The target was a type II toxin-antitoxin system RelE/ParE family toxin from Pseudomonadota.

Target sequence: MRRYRVLRHPSVADDLADIAWLIADYAGREIALRKVDEIETVIQELGKVPHKGSLRSEIAHGLRAIPAAGKGVVCFTVDDEHQVVRIVAIGYAGSDWTRVTQNRT

Starting nanobody, numbered sequentially along the chain: EVQLVESGGGTVQPGGSLRLSCEVSGTFFIIVMMGWDRQAPGKQRELVATISRTGSKYYADSVKGRFAISRDKDKNTVYLEMNNLKPEDTAVYYCDVFLLLLRTSRLLDSWGQGTQVTVSS

Computed backbone of the complex, before any changes:
Amino acid sequence: MRRYRVLRHPSVADDLADIAWLIADYAGREIALRKVDEIETVIQELGKVPHKGSLRSEIAHGLRAIPAAGKGVVCFTVDDEHQVVRIVAIGYAGSDWTRVTQNRT
Amino acid sequence: EVQLVESGGGTVQPGGSLRLSCEVSGTFFIIVMMGWDRQAPGKQRELVATISRTGSKYYADSVKGRFAISRDKDKNTVYLEMNNLKPEDTAVYYCDVFLLLLRTSRLLDSWGQGTQVTVSS
Repeated sequence: MRRYRVLRHPSVADDLADIAWLIADYAGREIALRKVDEIETVIQELGKVPHKGSLRSEIAHGLRAIPAAGKGVVCFTVDDEHQVVRIVAIGYAGSDWTRVTQNRT
Repeated sequence: EVQLVESGGGTVQPGGSLRLSCEVSGTFFIIVMMGWDRQAPGKQRELVATISRTGSKYYADSVKGRFAISRDKDKNTVYLEMNNLKPEDTAVYYCDVFLLLLRTSRLLDSWGQGTQVTVSS
């Protein structure tokens, strides 16, 4: 089975930290651990099945978005030539992930 | 590896003050929040105070107005200034941190071995 490399925009770690704080603050650390683990699972599965999610070219060229962890969205692009999935941004609940994604593309 | 170094505990008289500190060292993590828990003998562990990565603070009702949490953003160090101490503040105080591990993108609770605070007349 062909597997794509999963690369991340440098700011994605901050997206995850912000999401973790948000969830821990209102729902507790145990729920935050579970939700972040669910998001990470979705991200890792993109290496196996990269052309998932909805194509959202109106936000940014070649952008795809896939739901994760109920209220999360993972924004990514797929580079078939180099077999790379690039994680651009992660949003959660009512965050403005479309604007954040446009600023990173 | 994440390492926590706690300091500042001890024995004081009622009305006294102590300052606890906890330095978090290591690589490849982001601190989501830091804080302090305490546990008195025969009682459940309780949250005392927290400070988020953005500086938002929380205090248990039993310590509001007497304790102040702060952090040094440059050193990953959290402080708890404890003023007007009372016998009921006697407990083991634990540094408590919530981390995002960068290698795995997983969250981790990490805490120290605790430092004794004793308030006695």

All structures and binding outcomes here came from computational predictions of the complex, and none was measured.

## Round 1: positions 54 and 109

Mutating the binder's threonine 54 to proline and aspartate 109 to glutamate was predicted to improve binding. In CDR2, Thr54 had made no consistent contact, whereas Pro54 rested against target Trp21. In CDR3, the longer Glu109 kept the salt bridge to target Arg29 and also lay against that residue, while binder Met33 lost its packing there. Either mutation could have supplied the gain. Both entered the template, the best design so far, on which each round was built.

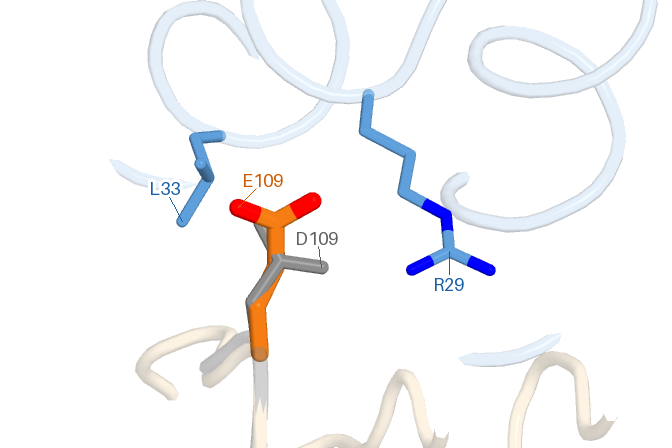
Aspartate 109 (gray) to glutamate (orange), with target Arg29 and Leu33 in blue. These views use one predicted model apiece and draw its polar contacts as dashes; a bond that most other predictions lack is treated as absent in the text.

## Round 2: position 104

Changing threonine 104 to asparagine in CDR3 left predicted binding about the same. Both small polar side chains only grazed target Glu40, so there was probably little to gain or lose. The template kept Thr104.

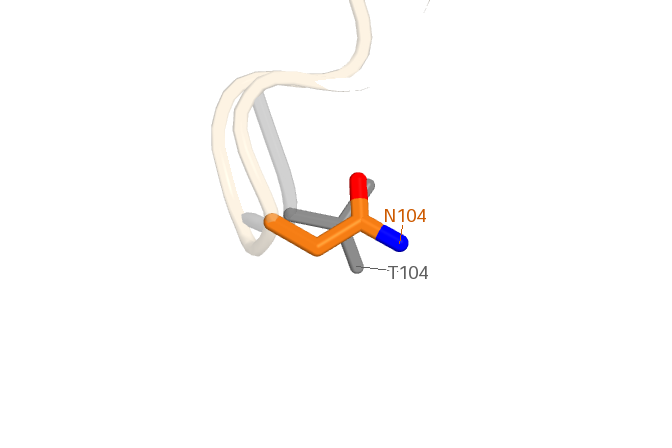
Threonine 104 to asparagine, with no target residue near enough to be drawn.

## Round 3: position 32

With valine 32 mutated to tryptophan in CDR1, predicted binding was much weaker. Val32 had nestled against target Ala17, Ala20 and Trp21. The mutant could not be placed reliably on the target, so its contacts were unknown, but the indole ring was plausibly too large for a site so close to the helix. Val32 stayed.

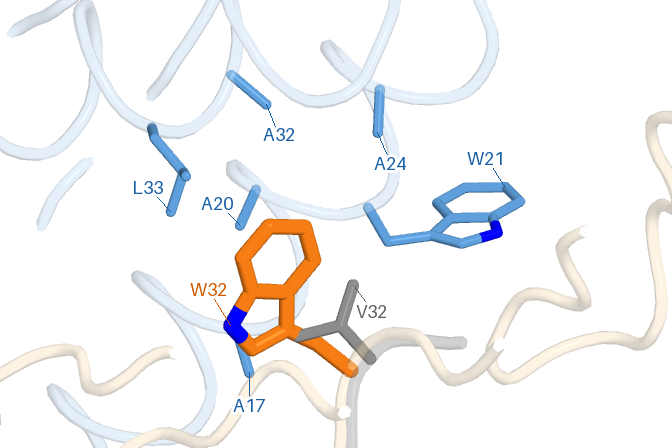
Valine 32 to tryptophan, with target residues including Ala17, Ala20 and Trp21.

## Round 4: positions 30 and 54

Isoleucine 30 to tyrosine, together with proline 54 to isoleucine, was predicted to impair binding severely. In the template, Ile30 of CDR1 covered target Ala13 and Ala17, and Pro54 met target Trp21. No trustworthy complex emerged for the mutant, so the loss could not be traced to either side chain. Neither mutation was kept.

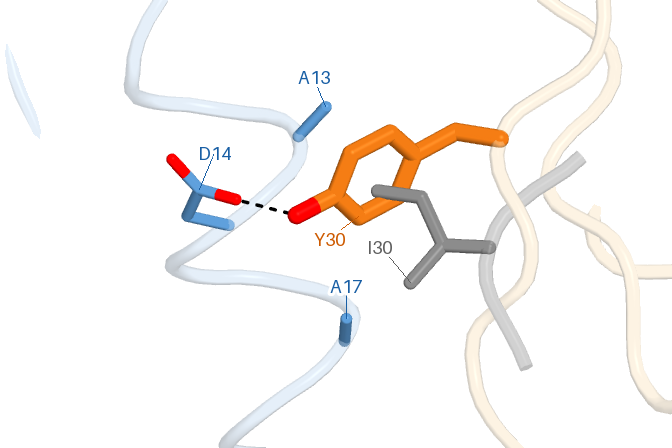
Isoleucine 30 to tyrosine, with target Ala13, Asp14 and Ala17.

## Round 5: positions 32 and 96

Valine 32 to leucine and aspartate 96 to lysine made predicted binding far weaker. Leu32 still reached target Ala17 but no longer Ala20 or Trp21. In CDR3, Lys96 gave up the salt bridge to target Arg29, as expected when an acid becomes a base.

Binder Phe98 also lost target Ala32 and Leu33, and binder Leu107 lost target Ala20, although binder Leu102 gained target Ala13. This suggested a wider disturbance of the hydrophobic patch, which either mutation could have caused. Both were discarded.

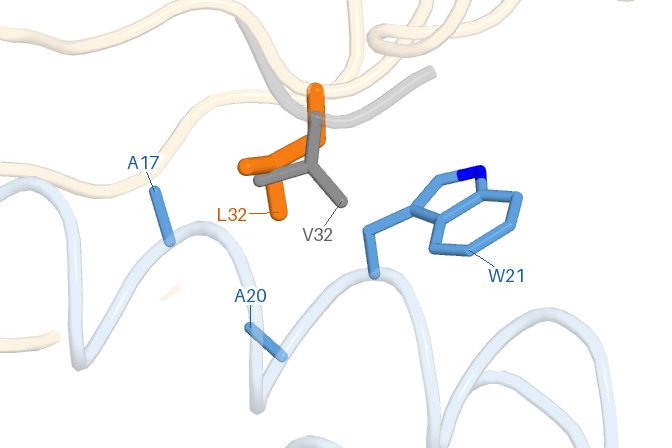
Valine 32 to leucine, with target Ala17, Ala20 and Trp21.

## Round 6: positions 98 and 107

Two CDR3 mutations, phenylalanine 98 to arginine and leucine 107 to methionine, were predicted to impair binding greatly. Phe98 had contacted target Ala24, Arg29, Ala32 and Leu33, and Leu107 had covered target Ala20, Ala32, Leu33 and Val36. The mutant's placement was too uncertain to interpret. A positive charge on this largely nonpolar surface, beside target Arg29, was one plausible cause, though methionine may have contributed. The template was unchanged.

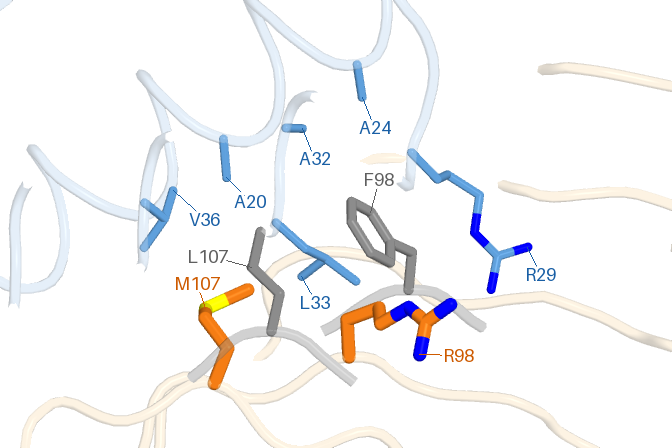
Phenylalanine 98 to arginine and leucine 107 to methionine, with target Ala20, Ala24, Arg29, Ala32, Leu33 and Val36.

## Round 7: positions 98 and 105

Pairing phenylalanine 98 to valine with serine 105 to arginine gave much weaker predicted binding. Of the ring's former target partners, the small Val98 retained only Arg29. Ser105 in CDR3 had hydrogen-bonded to target Arg8 and touched target Glu40. Arg105 contacted both, but replaced the hydrogen bond with a close approach of like charges. Lost packing and repulsion may both have mattered, and the pair was dropped.

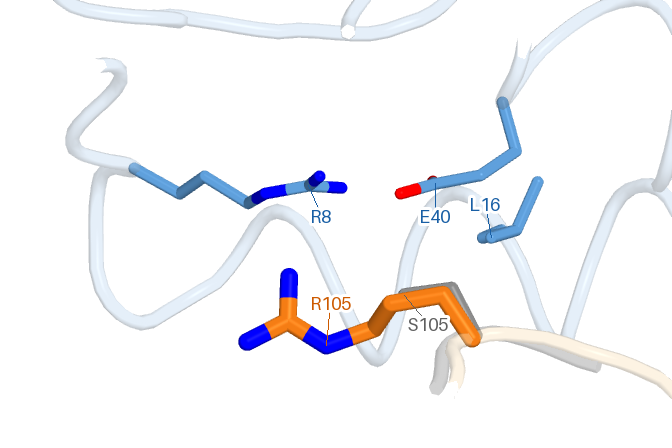
Serine 105 to arginine, with target Arg8, Leu16 and Glu40.

## Round 8: positions 98 and 109

Phenylalanine 98 to leucine, with glutamate 109 to isoleucine, left predicted binding essentially unchanged. Leu98 contacted only target Arg29, while Ile109 gave up the salt bridge and lay against target Arg29 and Leu33. The new nonpolar contact may have offset the losses. Neither the ring nor this salt bridge appeared indispensable, but the template retained Phe98 and Glu109.

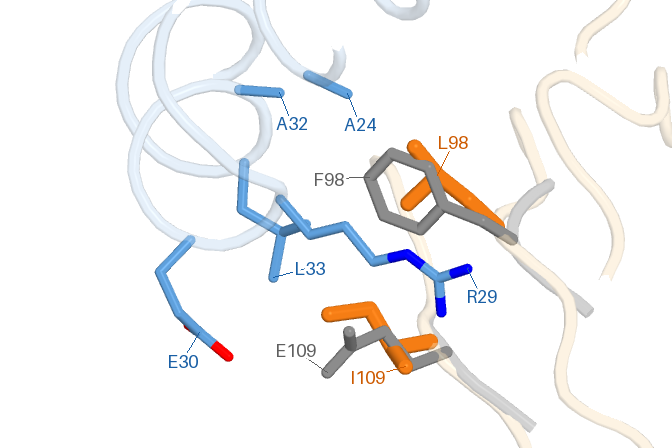
Phenylalanine 98 to leucine and glutamate 109 to isoleucine, with target Ala24, Arg29, Glu30, Ala32 and Leu33.

## Round 9: positions 54 and 105

Proline 54 to valine and serine 105 to glutamate were together predicted to impair binding sharply. Val54 lost the contact with target Trp21. Glu105 formed a salt bridge to target Arg8 and touched target Leu16 instead of Glu40, while binder Met33 regained target Arg29.

A new salt bridge thus did not guarantee a gain. The cost may have come from removing proline, from bringing an acid near target Glu40, or from both. The template stood.

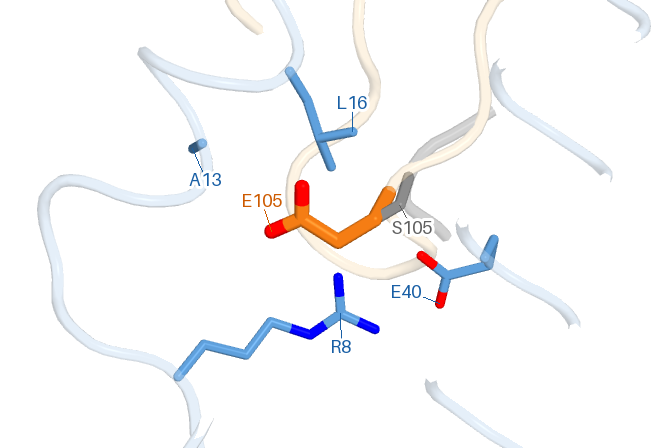
Serine 105 to glutamate, with target Arg8, Ala13, Leu16 and Glu40.

## Round 10: position 105

Serine 105 to tryptophan, on its own, made predicted binding stronger. The hydrogen bond to target Arg8 disappeared, but Trp105 spread across target Arg8, Ala13 and Glu40. A broad, neutral ring probably suited this site because it could cover surface without repelling either charged neighbour, unlike arginine or glutamate. Trp105 joined the template.

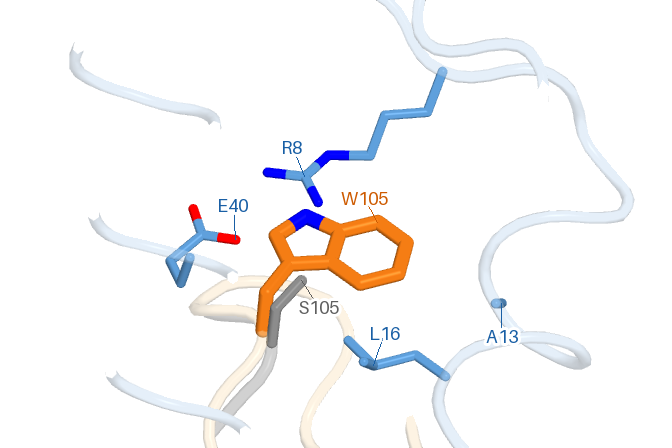
Serine 105 to tryptophan, with target Arg8, Ala13, Leu16 and Glu40.

## Round 11: position 100

Mutating leucine 100 to tryptophan in CDR3 was predicted to impair binding severely. Leu100 had sat against target Leu16 and Ala17, and the mutant yielded no dependable binding arrangement. As at position 32, tryptophan may have overfilled a space that an aliphatic side chain already occupied well. Leu100 was retained.

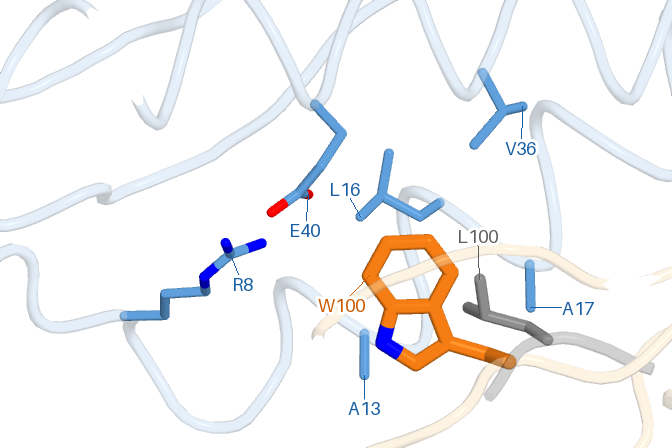
Leucine 100 to tryptophan, with target Arg8, Ala13, Leu16, Ala17, Val36 and Glu40.

## Round 12: position 30

Isoleucine 30 to threonine had little effect on predicted binding. The smaller Thr30 only brushed target Ala13 and Ala17, which isoleucine had covered. Elsewhere, binder Ser52 replaced binder Arg53 against target Trp21, and binder Leu102 reached target Ala13. Either the packing at position 30 mattered little or these shifts made up for it. The template kept Ile30.

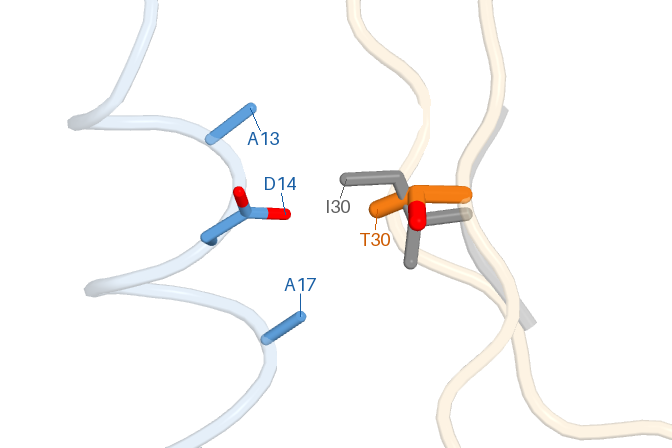
Isoleucine 30 to threonine, with target Ala13, Asp14 and Ala17.

## Round 13: position 53

After mutation of arginine 53 to isoleucine in CDR2, predicted binding was weaker. Arg53 had formed salt bridges with target Asp14 and Asp18 and leaned on target Ala17 and Trp21, whereas Ile53 made no lasting contact. Isoleucine apparently lacked the reach and charge for this acidic stretch of helix, and Arg53 remained.

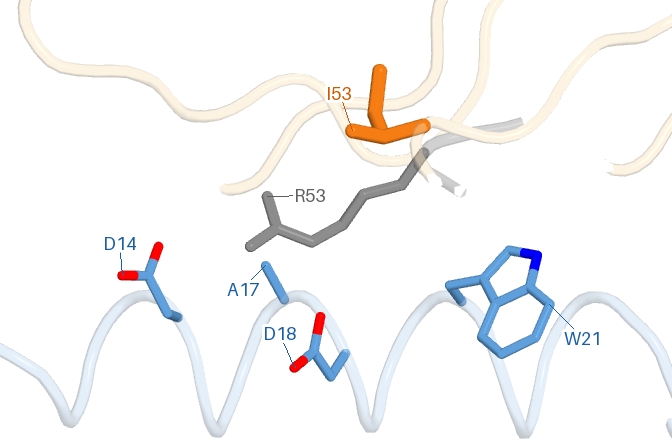
Arginine 53 to isoleucine, with target Asp14, Ala17, Asp18 and Trp21.

## Round 14: position 108

Leucine 108 to proline in CDR3 was predicted to impair binding greatly. Leu108 had only skimmed target Leu33, and losing so faint a contact hardly explained the result. Proline restricts the backbone and removes its amide hydrogen, so it may have distorted the loop. Consistent with that, the neighbouring binder Leu107 lost contact with target Ala32. The mutation was not kept.

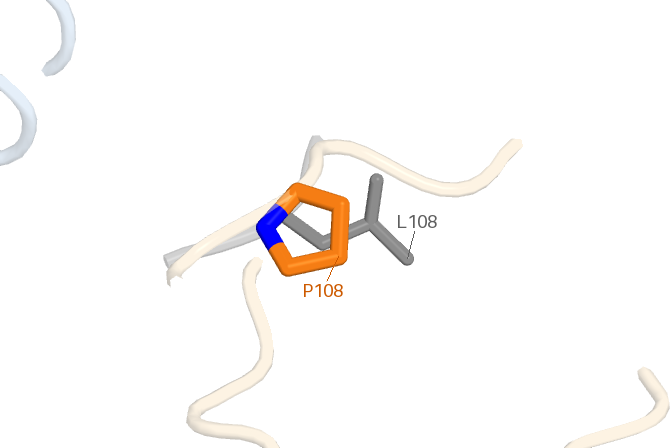
Leucine 108 to proline, with no target residue near enough to be drawn.

## Round 15: positions 33 and 96

Methionine 33 to valine and aspartate 96 to glutamine were together predicted to improve binding. Met33 in CDR1 had been at the fringe of target Ala24 and Arg29, whereas Val33 settled against target Trp21. Binder Ser52 also gained contact with that ring as binder Arg53 lost it. Gln96 held target Arg29 through a hydrogen bond in place of the salt bridge.

Closer packing around the target tryptophan, with a polar partner preserved for the arginine, could explain the gain, though neither mutation was tested alone. Both entered the template.

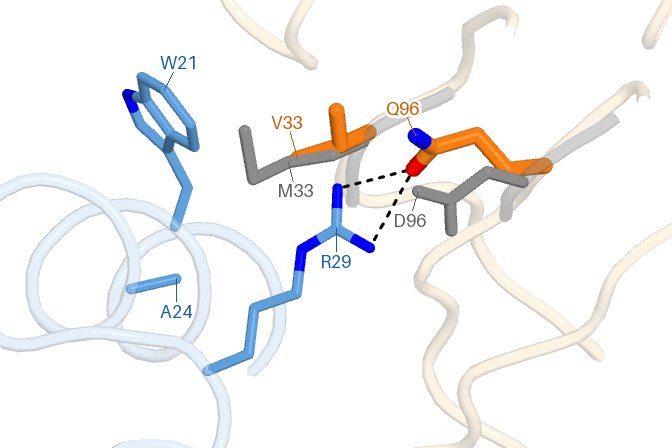
Methionine 33 to valine and aspartate 96 to glutamine, with target Trp21, Ala24 and Arg29.

## Round 16: positions 33 and 107

Valine 33 to leucine, combined with leucine 107 to valine, made predicted binding far weaker. Leu33 made only glancing contact with target Trp21 and Arg29. The shorter Val107 kept target Val36 but lost Ala20, Ala32 and Leu33. Both mutations preserved hydrophobicity, which suggested that shape and reach mattered at one or both sites. Neither was carried forward.

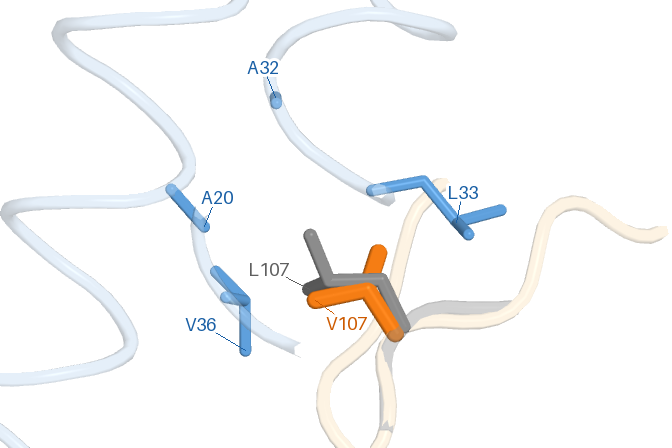
Leucine 107 to valine, with target Ala20, Ala32, Leu33 and Val36.

## The resulting design

The best design overall was the template from round 15: EVQLVESGGGTVQPGGSLRLSCEVSGTFFIIVVMGWDRQAPGKQRELVATISRPGSKYYADSVKGRFAISRDKDKNTVYLEMNNLKPEDTAVYYCQVFLLLLRTWRLLESWGQGTQVTVSS

It carried Val33, Pro54, Gln96, Trp105 and Glu109. Its predicted binding was much stronger than the starting nanobody's, and its interface was modelled with confidence.

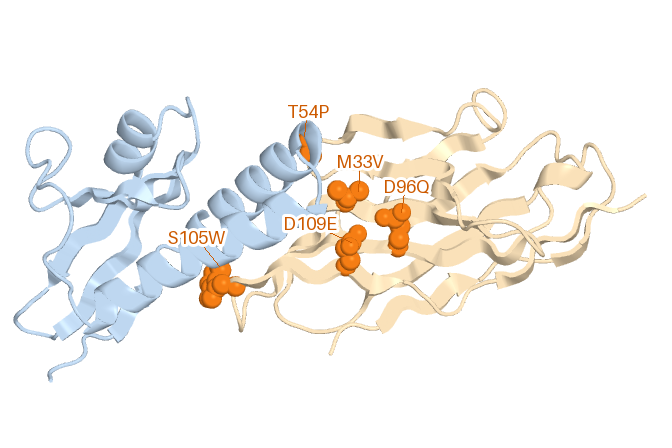
The whole final complex, with the target in pale blue, the binder in pale orange and the side chains that differ from the start as orange spheres.

The predictions favored closely fitted nonpolar side chains against the target's alanine-rich helices. Binder Val32, Val33 and Pro54 gathered around target Trp21, while binder Phe98, Leu100 and Leu107 covered the adjoining surface. Position 30 tolerated threonine, and position 98 tolerated leucine when paired with Ile109.

Around that core, they favored binder Arg53 facing target Asp14 and Asp18, and a large neutral ring at position 105 between target Arg8 and Glu40. Target Arg29 was partnered by binder Gln96 and Glu109, although neither position appeared to require a negative charge. Binder Arg106 formed a salt bridge to target Asp37 but was never varied.

The predictions disfavored tryptophan at binder positions 32 and 100, proline at 108 and isoleucine at 53. With less certainty, because the evidence came from paired mutations, they also argued against a positive charge at 96 or 98, either charge at 105, leucine at 32 or 33, and a shorter side chain at 107.